Client: The target is an ImmA/IrrE family metallo-endopeptidase from Sphingomonadales, possibly just one domain of it.

Target sequence: MLLDDLHMLDAKEQNRRRRIEAEANRFAAALLMPVPRLRSVLASRRPSLTEIVRLADEFDVSKEAMARSYVEAHREAVAVILCRLGRIVRIYRNERHFPWIVPSVGGPIPPGSIGHSFGLEPGKFSEIEECDADTWLSECDVRRVEILTEQLLAQRGGFAMLLLHAEVSDKDEDGDERGALYALP

Starting minibinder: MDERLFEELQRALRRRGPAAFRAYSEDELAEAAERGQPPSYFGYSSPEPASVRIARIVADVVARVLP

The predicted pose of the binder on its target:
């Protein structure tokens, strides 16, 4: 009984430590990549991995750190998937705009994705390619997506970064209309 | 707030912060690939927690800039 109590305290402490670490990282990211500044440079530009790499150099941060902040700050429905040797290592999803991604961290990249198998040399970008939305999304969410595209950046050691961009219908619900960043001028 | 303090914090975080916030060298990428881990997800060029490292960096910068 007492040992069970100690295990419960240990689990609670581990959860608290994880929250503290997440908050510390969020604080540092906000200092290095302030959202207002990031958003001012994102306006009117189509999402691309080339842009993420350029911004990473501009802000003097890693490509992964920029990818995380980029998807969070972007007004388009974007997500970045970090993968290695055909497996998902990390998913950074714009939770406000990008639908839920069905494949899980640790699982395989779906066969319908350019990230499943590619022959790109490290440092090379793929073209932006259309992808069937059901590769990544549920049947319900596929209906709200007009176009899904992918772009891949090959990295060393079998790592790769995959950018997903969804063009989601603006007519999804009453009272939930957001001004689309892609409103034509 | 104080633009000098803000800039010094940014500089210190880029240099001394968790690996997730700095550019990776070729050697760091090769090491991460050897271990089968992404280079950024642990902040693990150090066993020290990111919260402790960031707090120390902030304290050092504040002490240096705001005498």
């Amino acid at each position: 009984m007492l040992l069970d109590d100690l295990h419960m305290l240990d689990a609670k402490e581990q959860n608290r430590r994880r929250r503290i670490e997440a908050e510390a990282n969020r604080f540092a990211a906000a200092l290095l990549m302030p959202v207002p500044r990031l958003r001012s440079v994102l306006a009117s530009r189509r999402p691309s991995l080339t842009e993420i790499v350029r911004l990473a150099d501009e802000f003097d941060v890693s490509k992964e750190a920029m990818a995380r902040s980029y998807v969070e700050a972007h007004r388009e429905a974007v997500a970045v998937i970090l993968c290695r040797l055909g497996r998902i290592v990390r998913i950074y999803r714009n939770e406000r705009h990008f639908p839920w991604i069905v494949p899980s961290v640790g699982g395989p990249i779906p066969p319908g994705s350019i990230g499943h198998s590619f022959g790109l040399e490290p440092g090379k970008f793929s073209e932006i390619e259309e992808c069937d939305a059901d590769t990544w999304l549920s049947e319900c969410d596929v209906r709200r997506v007009e176009i899904l595209t992918e772009q891949l950046l090959a990295q060393r050691g079998g790592f790769a970064m995959l950018l997903l961009h969804a063009e989601v219908s603006d007519k999804d619900e009453d009272g939930d209309e957001r001004g689309a960043l892609y409103a034509l001028p | 707030m104080d633009e000098r303090l803000f800039e010094e914090l940014q500089r210190a975080l880029r240099r001394r912060g968790p690996a997730a916030f700095r550019a990776y060298s070729e050697d760091e990428l090769a090491e991460a690939a050897e271990r089968g881990q992404p280079p950024s997800y642990f902040g693990y060029s150090s066993p020290e927690p990111a919260s402790v490292r960031i707090a120390r960096i902030v304290a050092d910068v504040v002490a240096r800039v705001l005498p």

Consultant: All structures and binding effects here are computed, not measured.

Client: Any binding benefit from p.Pro38Met/p.Ser51Ile in the binder?

Consultant: No benefit and no harm are predicted. With or without these swaps, in a loop and helix 3 respectively, the binder finds no reliable pose, so there are no contacts to compare. The starting design remains the baseline.

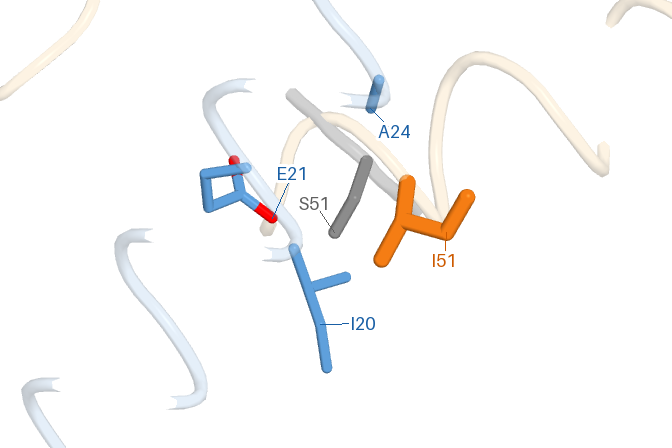
The p.Ser51Ile swap near target Ile20, Glu21 and Ala24, with the old side chain gray, the new one orange and target residues blue. Each close-up shows one of several predicted models, with close polar atoms joined by dashes; the text follows the consensus of the predictions, so the two can differ.

Client: Is p.Leu29Arg worth making?

Consultant: Probably, yes. A large gain in binding is predicted, and a defined pose appears. Arg29, in helix 2, forms a salt bridge with target Glu64, hydrogen-bonds to Gln155 and rests against Phe159. Leucine can make neither polar link, so arginine plausibly anchors the binder. This becomes the baseline.

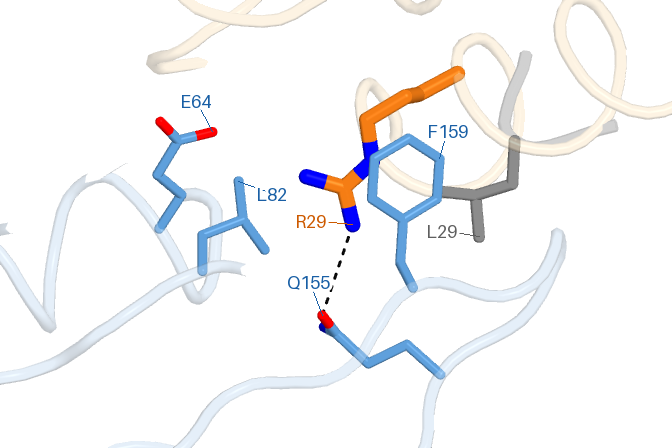
The p.Leu29Arg swap with target Glu64, Leu82, Gln155 and Phe159.

Client: How does p.Ala50Asp affect binding strength?

Consultant: Predicted strength increases. Position 50, in helix 3, keeps its backbone hydrogen bond to target Glu21, and aspartate adds packing and a hydrogen bond with target Asn25. These seem to outweigh the like charge on Glu21. The swap is kept.

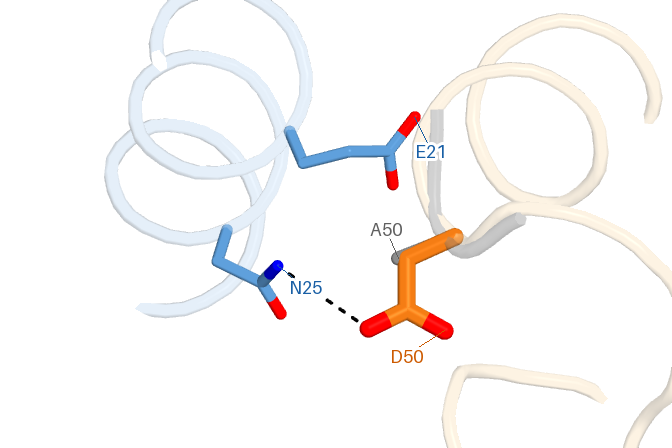
The p.Ala50Asp swap with target Glu21 and Asn25.

Client: Does p.Asp50Thr compromise binding relative to the baseline?

Consultant: Yes, severely, in the prediction. Threonine removes the charge repulsion and adds a hydrogen bond to target Glu21, but gives up Asn25. Binder Tyr41 and Ile54 also lose contact with target Glu64 and Ala28, respectively, suggesting a wider disturbance. Asp50 stays.

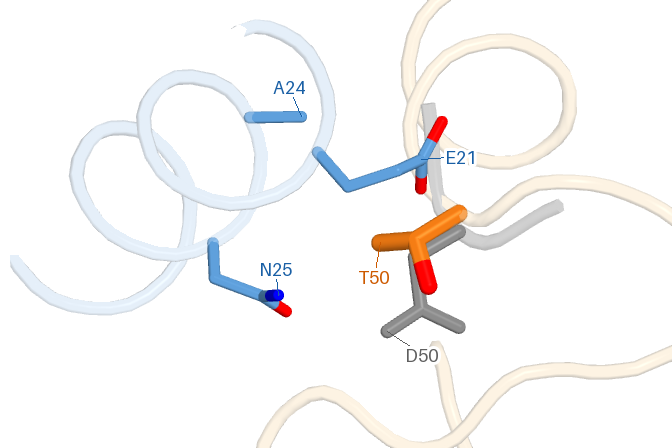
The p.Asp50Thr swap with target Glu21, Ala24 and Asn25.

Client: True or false: the p.Ile54Trp variant and the baseline bind about equally?

Consultant: False; the variant is predicted to bind far worse. Ile54, in helix 3, nestles against target Ala24, Phe27 and Ala28, while tryptophan holds no lasting contact. Binder Leu9, Tyr41 and Val58 lose packing too. The ring is probably too bulky, and Ile54 stays.

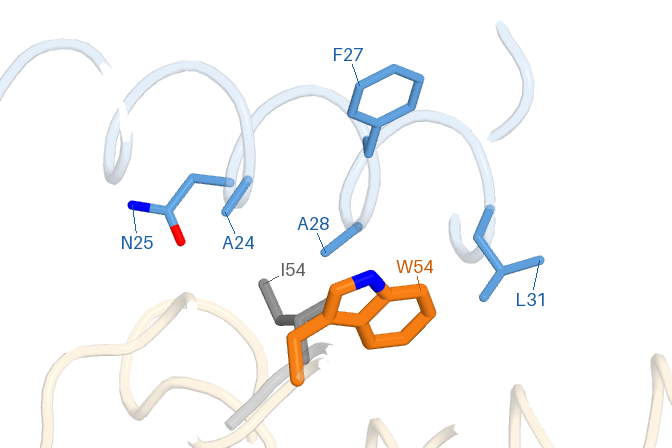
The p.Ile54Trp swap with target Ala24, Phe27 and Ala28.

Client: What happens to binding with p.Leu9Met?

Consultant: It is predicted to drop sharply. Leu9, in helix 1, lies against target Leu31; with methionine, the whole pose becomes uncertain. Branched leucine may fit better than a flexible chain, though this contact hardly explains so large an effect. Leu9 stays.

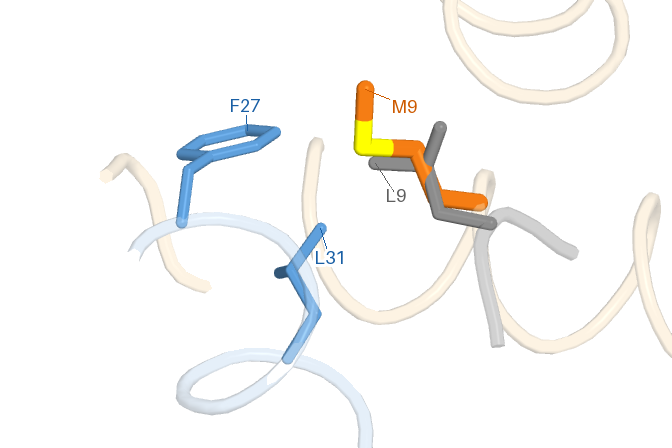
The p.Leu9Met variant overlaid on the earlier pose, near target Phe27 and Leu31.

Client: Any benefit from p.Ala20Glu/p.Tyr24Asp?

Consultant: Yes, a predicted benefit. Loop position 20 keeps its backbone hydrogen bond to target Ser62 and gains a salt bridge with Arg90. Position 24, in helix 2, has no stable target contact either way, and binder Glu26 loses its hydrogen bond to target Gln155. Neither swap can be credited alone; both enter the baseline.

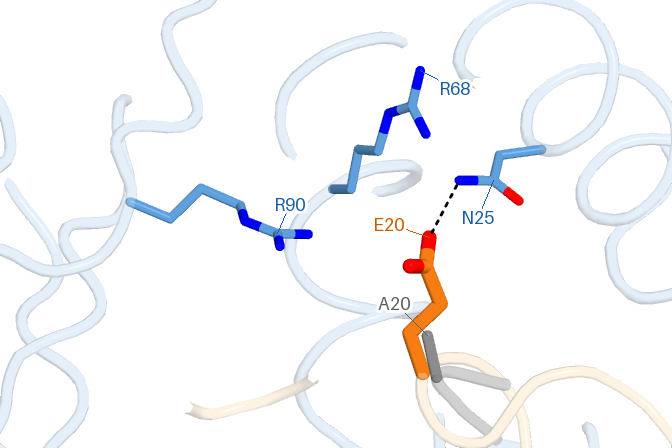
The p.Ala20Glu swap with target Asn25, Arg68 and Arg90.

Client: Would p.Leu13Tyr be worthwhile?

Consultant: Probably not; predicted binding falls steeply. Both residues, in helix 1, touch target Ala28, Leu31 and Leu32. Binder Gln10 and Phe42 gain packing, but Ile54 loses target Ala28. The larger ring may crowd this hydrophobic patch. Leu13 stays.

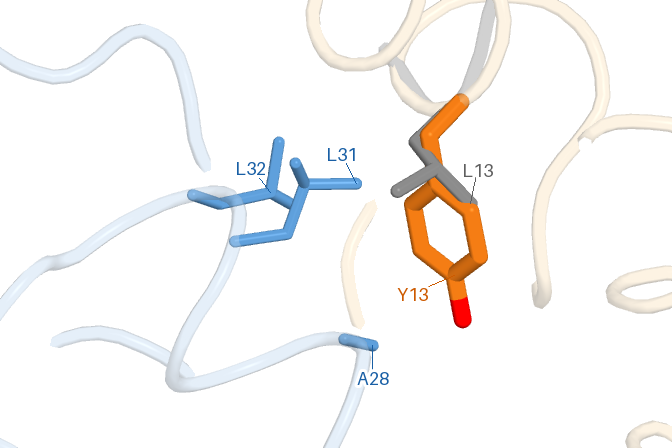
The p.Leu13Tyr swap with target Ala28, Leu31 and Leu32.

Client: What is the impact of p.Leu9Arg/p.Ala30Lys?

Consultant: Computed binding strength decreases greatly, and no dependable pose remains. Arginine puts a charge where Leu9 met hydrophobic target Leu31, while lysine brings a like charge to where Ala30, in helix 2, touched target Arg156. Either could be responsible, and neither is kept.

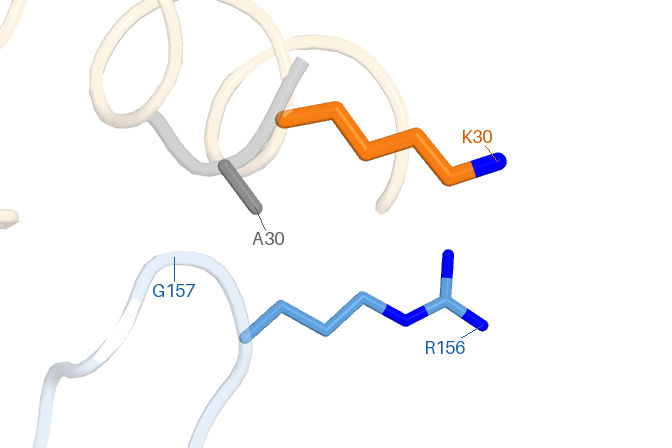
The p.Ala30Lys swap with target Arg156 and Gly157.

Client: Does p.Tyr41Phe compromise binding?

Consultant: No, it is predicted to match the baseline. Loop residue Tyr41 hydrogen-bonds to target Gln155 and touches Glu64, Leu82, Cys83, Val89 and Phe159; phenylalanine has no persistent contact. Binder Glu26 regains its bond to Gln155 and Asp50 packs against target Asn25, but the contacts don't fully explain the tie. Tyr41 stays.

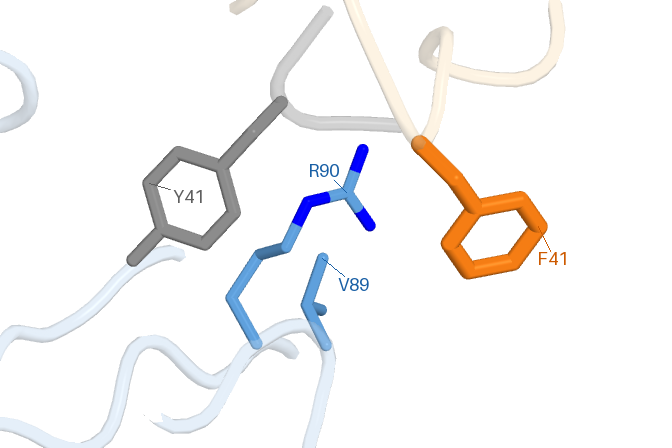
The p.Tyr41Phe swap near target Val89 and Arg90, with the old binder overlaid on the new pose.

Client: Claim: the p.Met1Gly variant binds about as well as the baseline. True?

Consultant: True, as predicted. Terminal Met1 only grazes target Leu31, so glycine has little to lose. Binder Asp50 gains packing with target Asn25, while Glu20 loses its bridge to target Arg90. The baseline is unchanged.

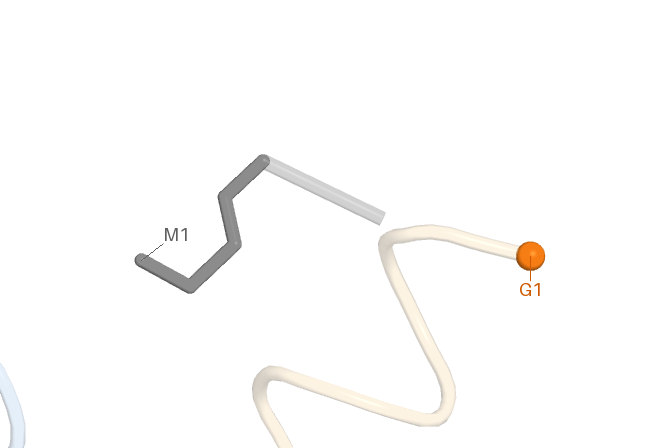
The p.Met1Gly swap, with the old binder overlaid on the new pose and no target residue near enough to draw.

Client: Where does binding go with p.Arg14Asp/p.Asp27Glu?

Consultant: Far down, in the model, with no trustworthy pose left. Arg14, in helix 1, hydrogen-bonds to the backbone of target Phe59 and lies against Asp60. Asp27, in helix 2, forms a salt bridge with target Arg156. Reversing a charge looks harsher than lengthening an acid, but this variant cannot separate them. Both are dropped.

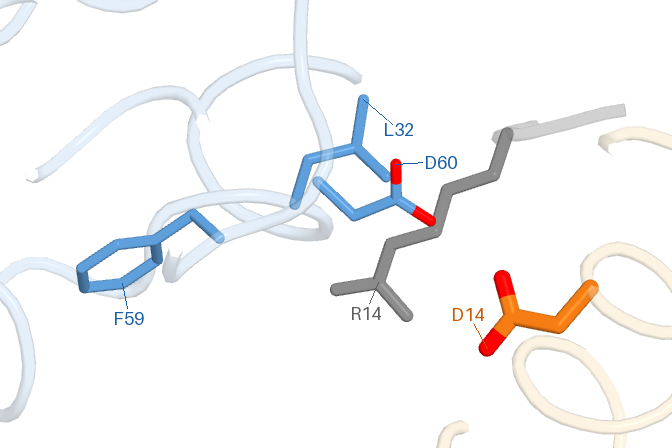
The p.Arg14Asp swap overlaid on the earlier pose, near target Leu32, Phe59 and Asp60.

Client: Does p.Ala23Gly bring any benefit?

Consultant: None; it is a predicted liability. Loop residue Ala23 brushes target Asp60, Val61 and Ser62, and glycine reaches only the last two. Binder Phe42 picks up target Tyr92, but Glu20 loses its Arg90 bridge. Glycine may loosen the loop, so Ala23 stays.

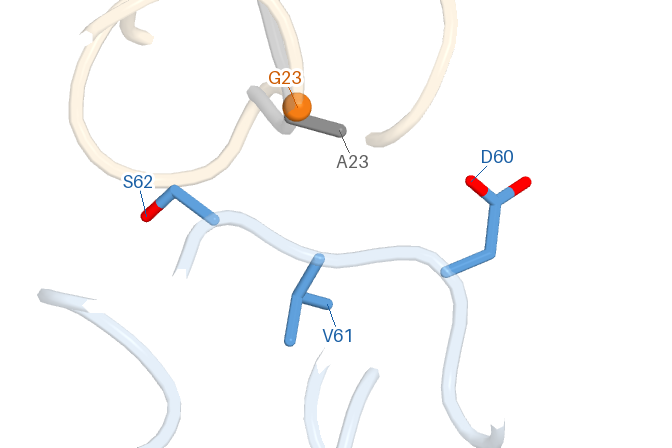
The p.Ala23Gly swap with target Asp60, Val61 and Ser62.

Client: Is p.Gln10Glu worth it?

Consultant: Probably not; binding is predicted to fall. Gln10, in helix 1, hydrogen-bonds to the backbone of target Leu31. Glutamate only skims Leu31 and Leu32, and binder Ile54 loses target Ala28. The likely cause is that glutamate cannot donate a hydrogen bond to a backbone carbonyl. Gln10 stays.

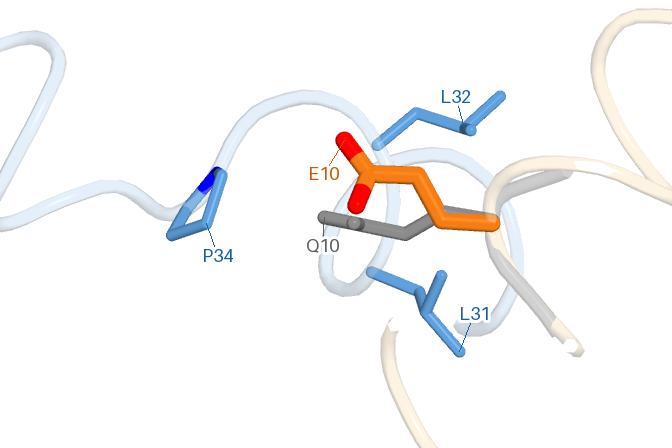
The p.Gln10Glu swap with target Leu31, Leu32 and Pro34.

Client: Identify the effect of p.Glu20Lys on binding strength.

Consultant: Predicted strength is about the same. Lysine gives up the bridge to target Arg90 but keeps the backbone bond to Ser62 and leans on Asn25. Binder Ser51 gains packing with target Glu21, while Phe42 loses target Glu64. The bridge therefore looks dispensable, though Glu20 remains in the baseline.

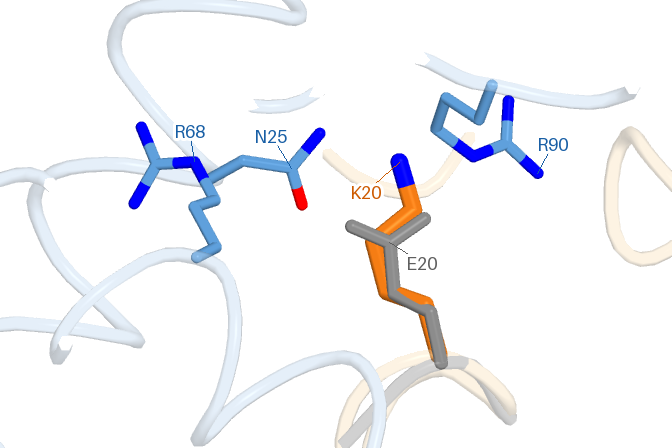
The p.Glu20Lys swap with target Asn25, Arg68 and Arg90.

Client: Is binding compromised by p.Gln10Trp/p.Glu31Tyr?

Consultant: Yes, heavily, by prediction. Trp10 trades the hydrogen bond to target Leu31 for packing against Leu32, and Tyr31, in helix 2, loses glutamate's faint contact with target Arg156. The binder's Arg14, Glu34 and Phe42 also lose their links to target Phe59, Arg156 and Glu64, respectively. The rings may unsettle the pose, but neither can be blamed alone, and neither is kept.

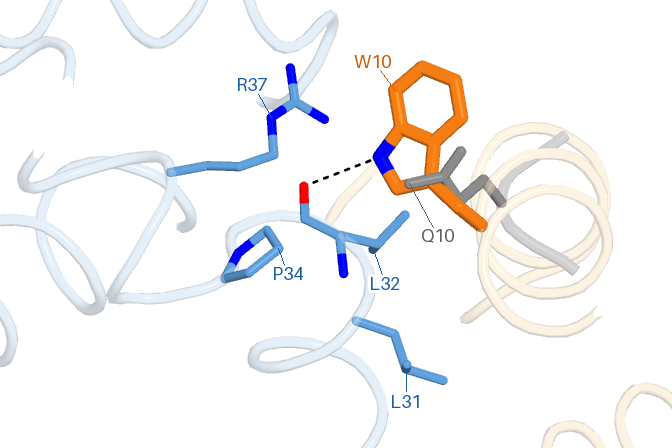
The p.Gln10Trp swap with target Leu31, Leu32, Pro34 and Arg37.

Client: True or false: p.Arg14Asp alone binds about like the baseline?

Consultant: False; predicted binding is far weaker, and the pose is again unresolved. Aspartate cannot replace arginine's hydrogen bond to the target Phe59 backbone and probably repels Asp60. This swap is enough for a loss like the earlier pair's, leaving p.Asp27Glu unjudged. Arg14 stays.

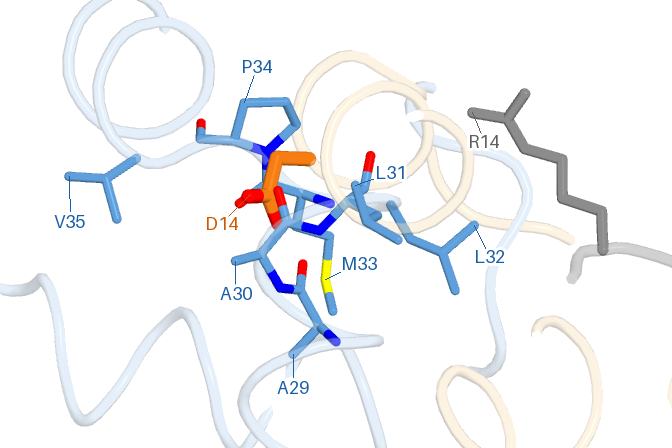
The p.Arg14Asp variant overlaid on the earlier pose, near target Leu31, Leu32, Met33 and Pro34.

Client: Which design is best overall?

Consultant: The one carrying p.Ala20Glu/p.Tyr24Asp/p.Leu29Arg/p.Ala50Asp. It is predicted to bind far better than the start, with a well-defined interface.

Final sequence: MDERLFEELQRALRRRGPAEFRADSEDERAEAAERGQPPSYFGYSSPEPDSVRIARIVADVVARVLP

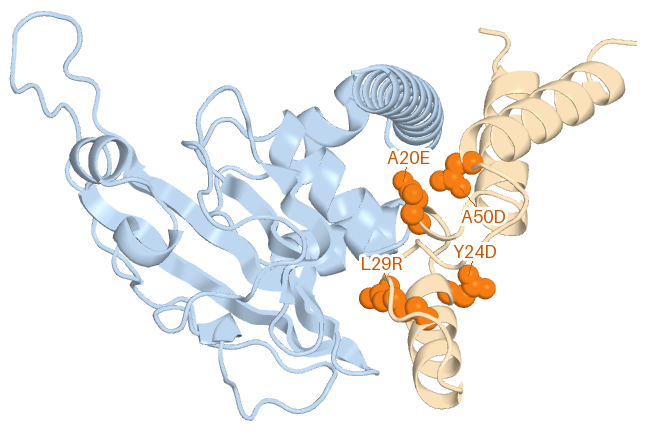
The final complex, with the target pale blue, the binder pale orange and side chains that differ from the start as orange spheres.

Client: What does this target want from a binder?

Consultant: The predictions favor two arginine anchors: binder Arg29 at target Glu64, Gln155 and Phe159, and binder Arg14 at target Phe59 and Asp60. They also favor close-fitting aliphatic residues, Leu9, Leu13 and Ile54, on the target's hydrophobic patch of Ala24, Phe27, Ala28, Leu31 and Leu32. Binder Phe6, Phe21 and Val58 add packing there, though none is varied.

Binder position 10 appears to need a hydrogen-bond donor such as glutamine. Position 50 does best with aspartate, although its bond to target Asn25 is absent from the final model. Binder Asp27 and Glu34 pair with target Arg156, and Glu26 with target Lys63, but their individual worth is unknown. Binder positions 1, 20 and 41 tolerate the single swaps tried.

The predictions argue against large rings at binder positions 13 and 54, acids at 10 and 14, methionine at 9, glycine at 23 and threonine at 50.